User: The target is a bacterial serine/threonine protein kinase.
Target sequence: MISRAVLAVAGTLAIATACGCGKSFVIPTAPGFVKLEDQEPAYDYRATTADGVVVGVREIKHEPKGDTAFWVQAIKNQMRSMSGYALLETVEVTTKSGQKGTQMRFGHDEKGEPLLYWVTVFVTEKRIFVVEFGGTKAQLDRQATQLAWVLENFQGS
Starting minibinder: DLDEFFEEFLKIDPNSKDWKKQLSDFISKYFPYGKKYSEDLRLFEILWVLRKKFLKKINLEEANKKLRKVFIAIKKGEMTLKELVELANS

Co-folded model of the target and the binder:
Amino acid sequence: MISRAVLAVAGTLAIATACGCGKSFVIPTAPGFVKLEDQEPAYDYRATTADGVVVGVREIKHEPKGDTAFWVQAIKNQMRSMSGYALLETVEVTTKSGQKGTQMRFGHDEKGEPLLYWVTVFVTEKRIFVVEFGGTKAQLDRQATQLAWVLENFQGS
Amino acid sequence: DLDEFFEEFLKIDPNSKDWKKQLSDFISKYFPYGKKYSEDLRLFEILWVLRKKFLKKINLEEANKKLRKVFIAIKKGEMTLKELVELANS
């Protein structure tokens, strides 16, 4: 379950899921982003800027049951088992609706491409939402305000 | 070669049953794992959205002609990436 989420962000741009209208979450598309409906099946939402920032959301059935700390540790373990990813920072976030999430900020360790991969998990009774930001440090820095705004306006149920 | 990528991109019929597999194969071929965050990949992802928007109003042949004009304008610097995003979102 966690391995599917990690692999999809790390390497796959493909078929979007067919069912966008049944999602248990709401996420806005920030100014300067283009929504990429139907292109990557592992994601329930994707958007990108023209210069390379990607936002993705996956919703996963909450099974087995666990608190946020359990799912945060599961994601950390999965990413550590994947070559080249290092955890740089962990940050707590709260949405405008009061939902609490944990953002894990990974960097790719390969010497040629300084890539960042930020994963925010929100855990509800029935779902786990994984909100993923990908790009270079420069790309994410340029979009930092927009990306923060996206998280502030996320709602999962 | 970006021109070659664009010509192969246009061969993917967005109305076919297997367009998702064809697009996935295109991306895997020309944008292997280490290039997943390249600006060129983002360009083609946005061009796919734009092509689908054109297809809502015109046939595939005309949509491809219109998309080619956009692609050329981007390459020549006659259309900015900001303008491309605005067009895709219009």

Model: All the structures and changes in binding discussed here are predictions, not measurements.

User: What happens when the binder takes L41H, I46V and V49E, all in helix 3?

Model: The calculation strongly disfavors them, so the starting design remains the parent sequence. Binder I46 packs against target V34, T48 and A50, V49 lies against target V34 and L36, and L41 has no stable contact. The variant cannot be placed reliably on the target. Shrinking one hydrophobic side chain and charging another may spoil this largely nonpolar patch, but the three effects cannot be separated.

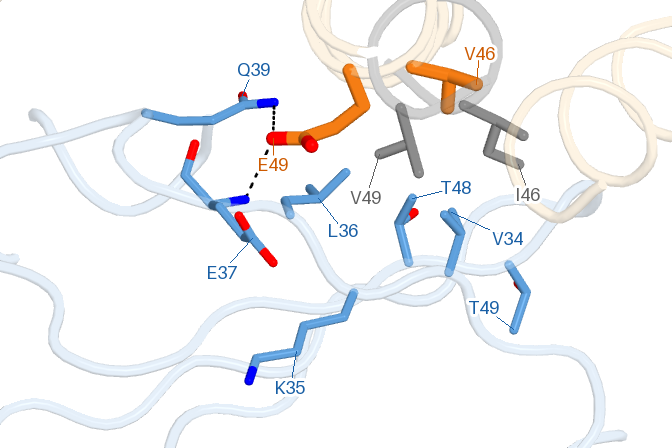
V49E and I46V near target V34, L36 and T48, with old side chains in gray, new ones in orange and target residues in blue. The close-ups each come from a single predicted structure, whose polar contacts are dashed; the description keeps to bonds found in a majority of the models.

User: What about I27K, in helix 2?

Model: Predicted affinity is much higher, and K27 enters the parent sequence. Isoleucine makes no lasting contact here, whereas lysine forms a hydrogen bond to target Q39 and a salt bridge with target E40. Its long, positive side chain seems to suit this polar loop, despite lying near target R46, which is also positive.

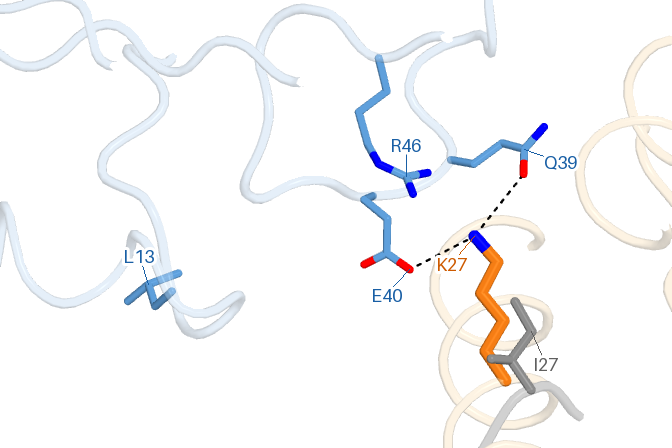
I27K with target Q39, E40 and R46.

User: How do K20I and E45F fare together?

Model: They come out far behind in the prediction and are dropped. Binder K20, in helix 2, loses its salt bridge to target D38. In helix 3, phenylalanine keeps E45's packing on target L36 but loses its salt bridge to target R46 and its backbone hydrogen bond to target Q39. The binder also shifts. Removing two charge pairs is a plausible cause.

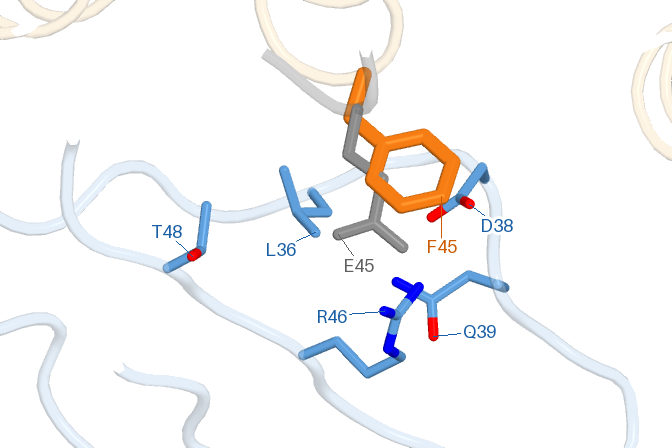
E45F with target L36, Q39 and R46.

User: And E39W with I46A, both in helix 3?

Model: The predicted effect is strongly negative, so neither is kept. In the parent sequence, E39 rests against target D51 and I46 against target V34, T48 and A50. The variant has no dependable pose, leaving it unclear whether the bulky tryptophan, the small alanine or both are responsible.

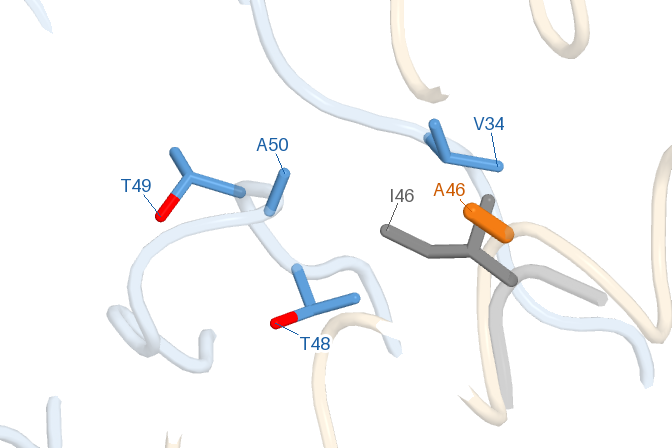
I46A laid onto the earlier design's pose, with target V34, T48 and A50.

User: What does K35G do, in the loop before helix 3?

Model: The prediction is essentially unchanged, and the parent sequence stays. Binder K35 has no consistent contact, and glycine only grazes target E110, so there seems to be little to lose or gain.

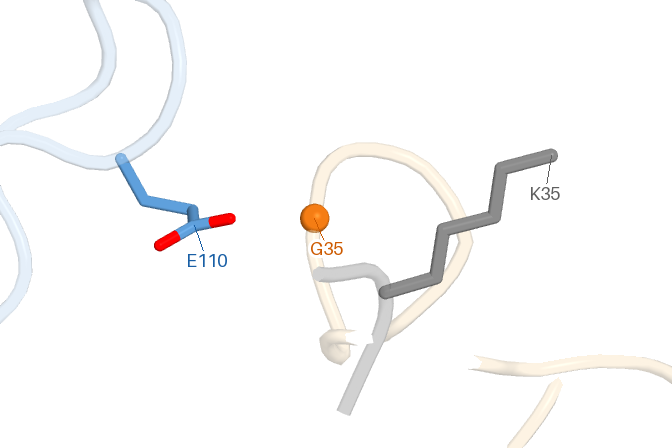
K35G with target E110.

User: What about K27N with the loop mutation K36L?

Model: The pair is inferior by the score and is set aside. The shorter, neutral asparagine gives up K27's bonds to target Q39 and E40, merely brushing E40. Binder L36 gains packing on target G134, while binder Y37 loses it. The missing salt bridge may account for the decline, though this round does not isolate it.

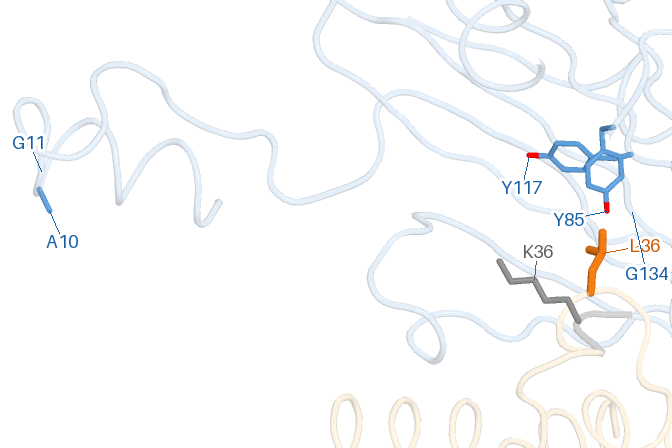
K36L with target Y85, Y117 and G134.

User: How does the binder respond to G34A, E39D and I46M?

Model: Predicted affinity is much lower, and none is carried forward. Binder A34, in the loop, skims target E110 just as glycine does, and D39 loses E39's contact with target D51. Methionine at 46 keeps target V34 but loses T48 and A50. Its unbranched chain may fit less well than isoleucine, although the other mutations could contribute.

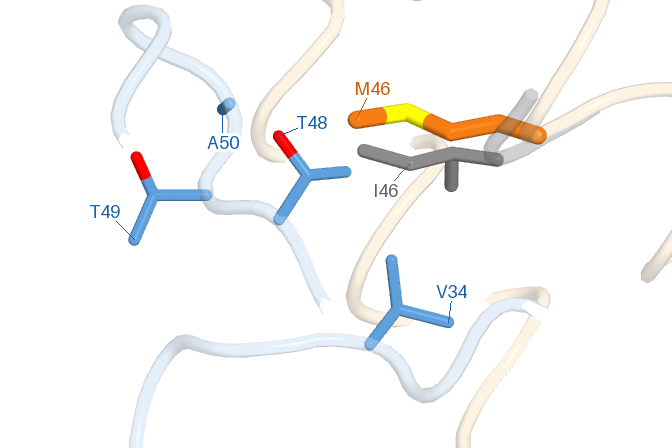
I46M with target V34, T48 and A50.

User: What about V49Y?

Model: The calculation disfavors it, so V49 stays. Valine packs on target V34 and L36, while tyrosine contacts V34 and E37 instead. The larger ring appears to trade a compact hydrophobic fit with L36 for a less useful polar neighbor.

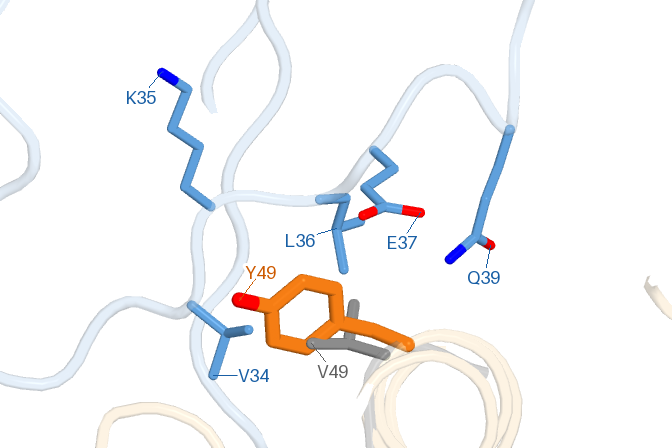
V49Y with target V34, L36 and E37.

User: And I46A on its own?

Model: It falls far behind in the prediction and is discarded. Isoleucine spans target V34, T48 and A50, and with alanine the model finds no convincing placement for the binder. This mutation alone is enough for a large predicted loss, suggesting that the hydrophobic bulk of I46 anchors the interface.

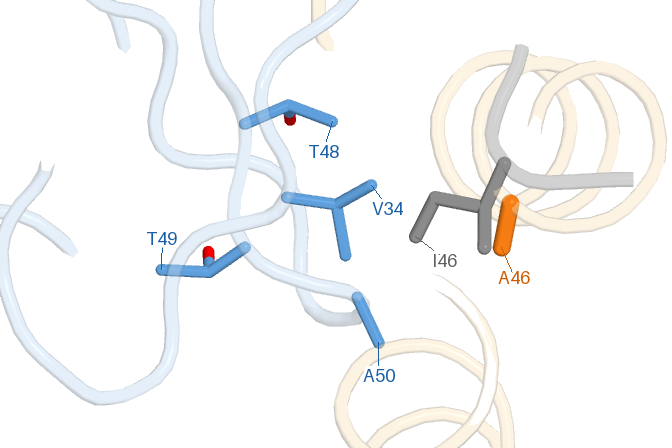
I46A laid onto the earlier design's pose, beside target V34, T48 and A50.

User: What comes of W19I, in helix 2, with E45A?

Model: They are far inferior by the score, and the parent sequence stands. Binder I19 loses the tryptophan's packing on target Q39. Alanine at 45 retains the contact with target L36 and the backbone hydrogen bond to target Q39, but cannot pair with target R46, and the binder moves. As with E45F, a lost salt bridge is a suspect, though again a second mutation is present.

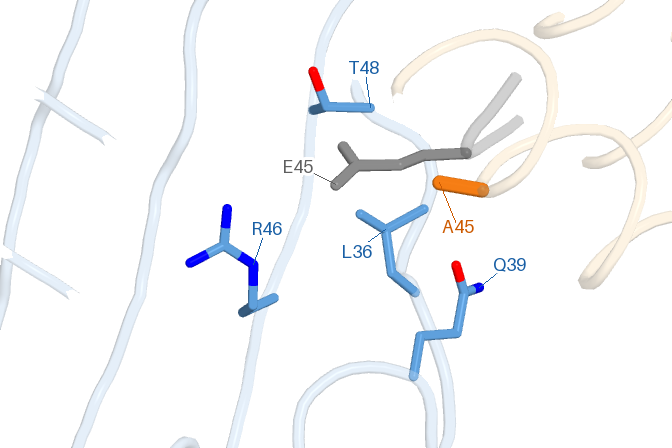
E45A with target L36, Q39 and R46.

User: How about K27L?

Model: The predicted effect is large and negative, so lysine stays. Leucine loses the bonds to target Q39 and E40 and makes no stable contact of its own. Binder E45 also loses its backbone hydrogen bond to Q39, and binder W48 its packing there. Lysine outperforms both isoleucine and leucine, which points to its charged tip as the useful feature.

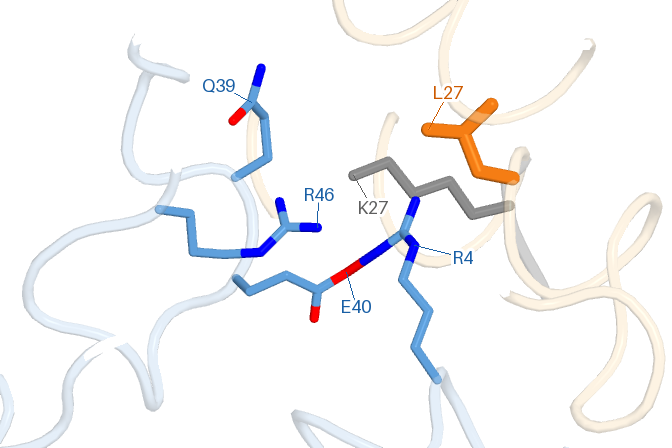
K27L with target Q39, E40 and R46.

User: What happens with Y37L, E39D and, in helix 5, A88S?

Model: The calculation favors them, and all three join the parent sequence. The mutated residues themselves lose contact: binder L37 gives up the tyrosine's packing on target L115, G134 and G135, D39 leaves target D51, and S88 only grazes target V34.

The binder shifts, and its R42 is no longer close to the like-charged target R46. R42 now hydrogen-bonds to the backbone of target A50, which binder V85 also reaches and I46 leaves. Less repulsion may help, but those new A50 contacts also appear in disfavored variants, so the gain is not clearly explained.

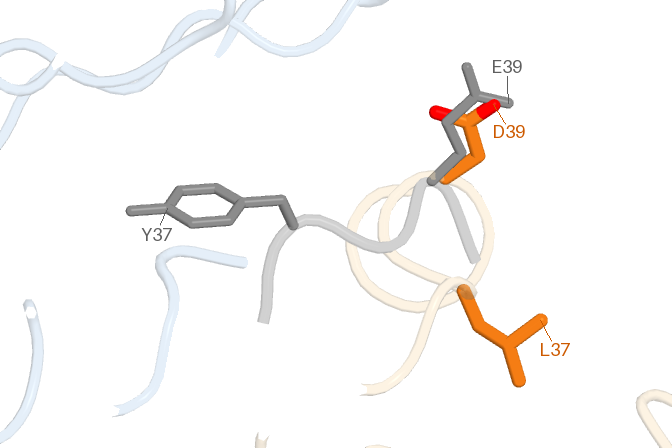
Y37L and E39D, with the old binder laid onto the new pose and no target residue close enough to be drawn.

User: What does K82E do, in helix 5?

Model: Predicted affinity is about the same, and it is not adopted. Lysine brushes target A50, and glutamate packs against it. Alanine has no charge to pair with, which may be why the reversal matters so little.

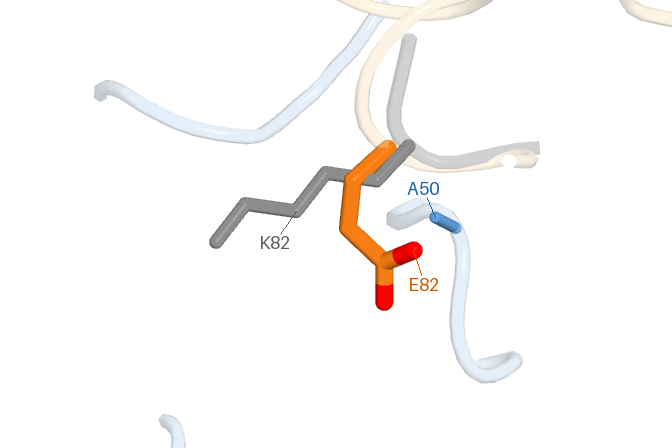
K82E with target A50.

User: And L41V with E45F?

Model: This pair comes out behind in the prediction and is not kept. Neither side chain at binder position 41 holds a contact. F45 packs on target L36 and D38 but loses the salt bridge to target R46 and the backbone hydrogen bond to target Q39. Binder W19 and K20 also lose target D38. The ring's packing apparently does not make up for these losses, though L41V could act indirectly.

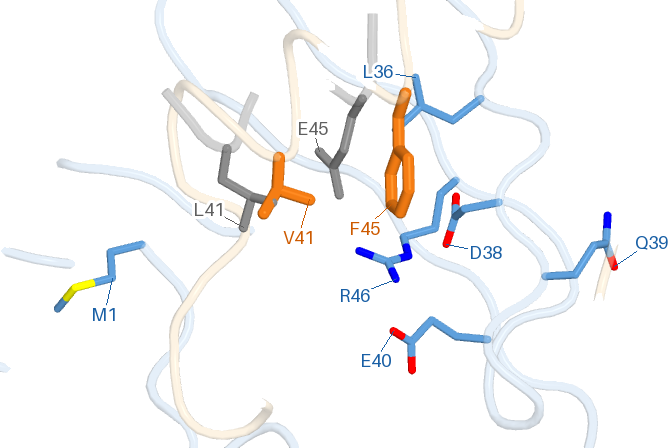
E45F and L41V with target L36, D38 and R46.

User: What about K35G with L81M, in helix 5?

Model: They are roughly level by the score, so the parent sequence is unchanged. Binder G35 makes only a glancing contact with target M1, where lysine has none, and M81 packs on target A50 as leucine does. Either hydrophobic side chain seems adequate at 81.

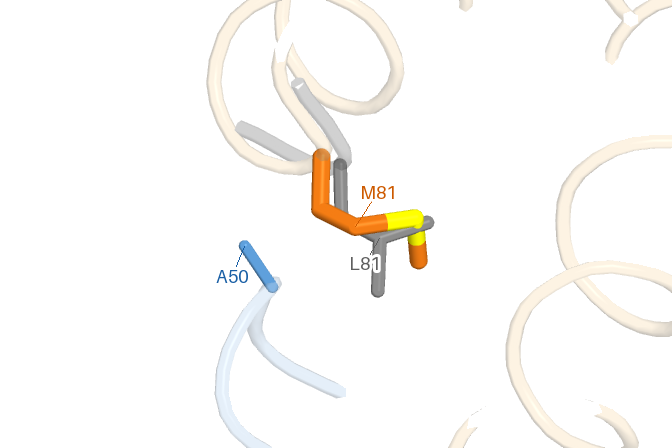
L81M with target A50.

User: How do the loop mutation S38N and E45P fare?

Model: Predicted affinity drops sharply, and both are left out. Binder position 38 has no stable contact before or after. Proline keeps the packing on target L36 but loses the bonds to target R46 and Q39. The binder shifts, and its W19 and K20 leave target D38. Proline lacks both a charge and a backbone NH, so it may also distort helix 3.

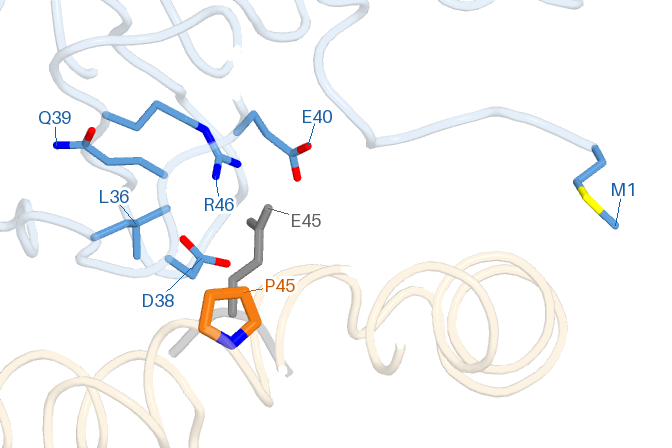
E45P with target L36, Q39 and R46.

User: What about L23F, in helix 2, with L37Y?

Model: The predicted effect is positive, and both enter the parent sequence. Binder F23 loses the leucine's contact with target Q39, and K27 loses its hydrogen bond there. The restored Y37, however, packs on target G52 and V54, which leucine does not reach, and binder K36 gains a salt bridge with target E113. The ring covering this strand surface plausibly helps, but neither mutation is tested alone.

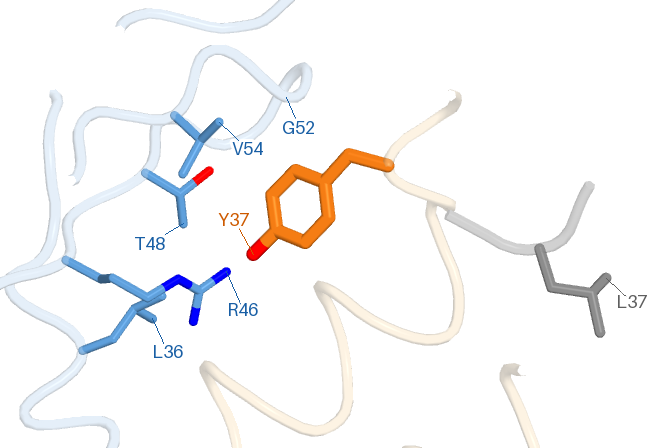
L37Y with target G52 and V54, the old binder laid onto the new pose.

User: Which design is best overall?

Model: The one just described, which differs from the start by L23F, I27K, E39D and A88S. Its predicted affinity is much higher than the start's, and its interface is modelled with confidence.
Final sequence: DLDEFFEEFLKIDPNSKDWKKQFSDFKSKYFPYGKKYSDDLRLFEILWVLRKKFLKKINLEEANKKLRKVFIAIKKGEMTLKELVELSNS

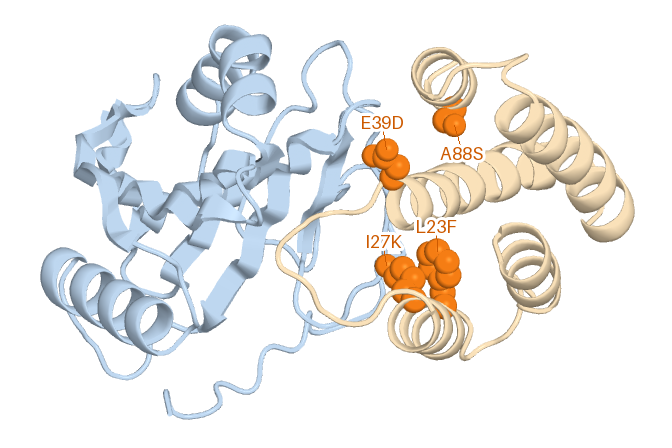
The whole final complex, with the target in pale blue, the binder in pale orange and side chains that differ from the start as orange spheres.

User: What does this target want from a binder?

Model: The predictions favor a hydrophobic center with matched charges beside it. Binder I46 supplies branched bulk against target V34 and T48, and a compact V49 meets target L36. Binder L81 and V85 cover target A50, with methionine apparently tolerated at 81.

The clearest gain is lysine at binder position 27, pairing with target E40. Glutamate at 45, pairing with target R46, also looks important: every variant replacing it is disfavored, though each carries another mutation. The best model adds binder Y37 on target G52 and V54, K36 paired with target E113, and hydrogen bonds from R42 and N89 to the backbone of target A50 and F33, respectively. None of these is tested in isolation.

The predictions argue against alanine at binder position 46, tyrosine at 49 and aliphatic side chains at 27, and more tentatively against removing the negative charge at 45.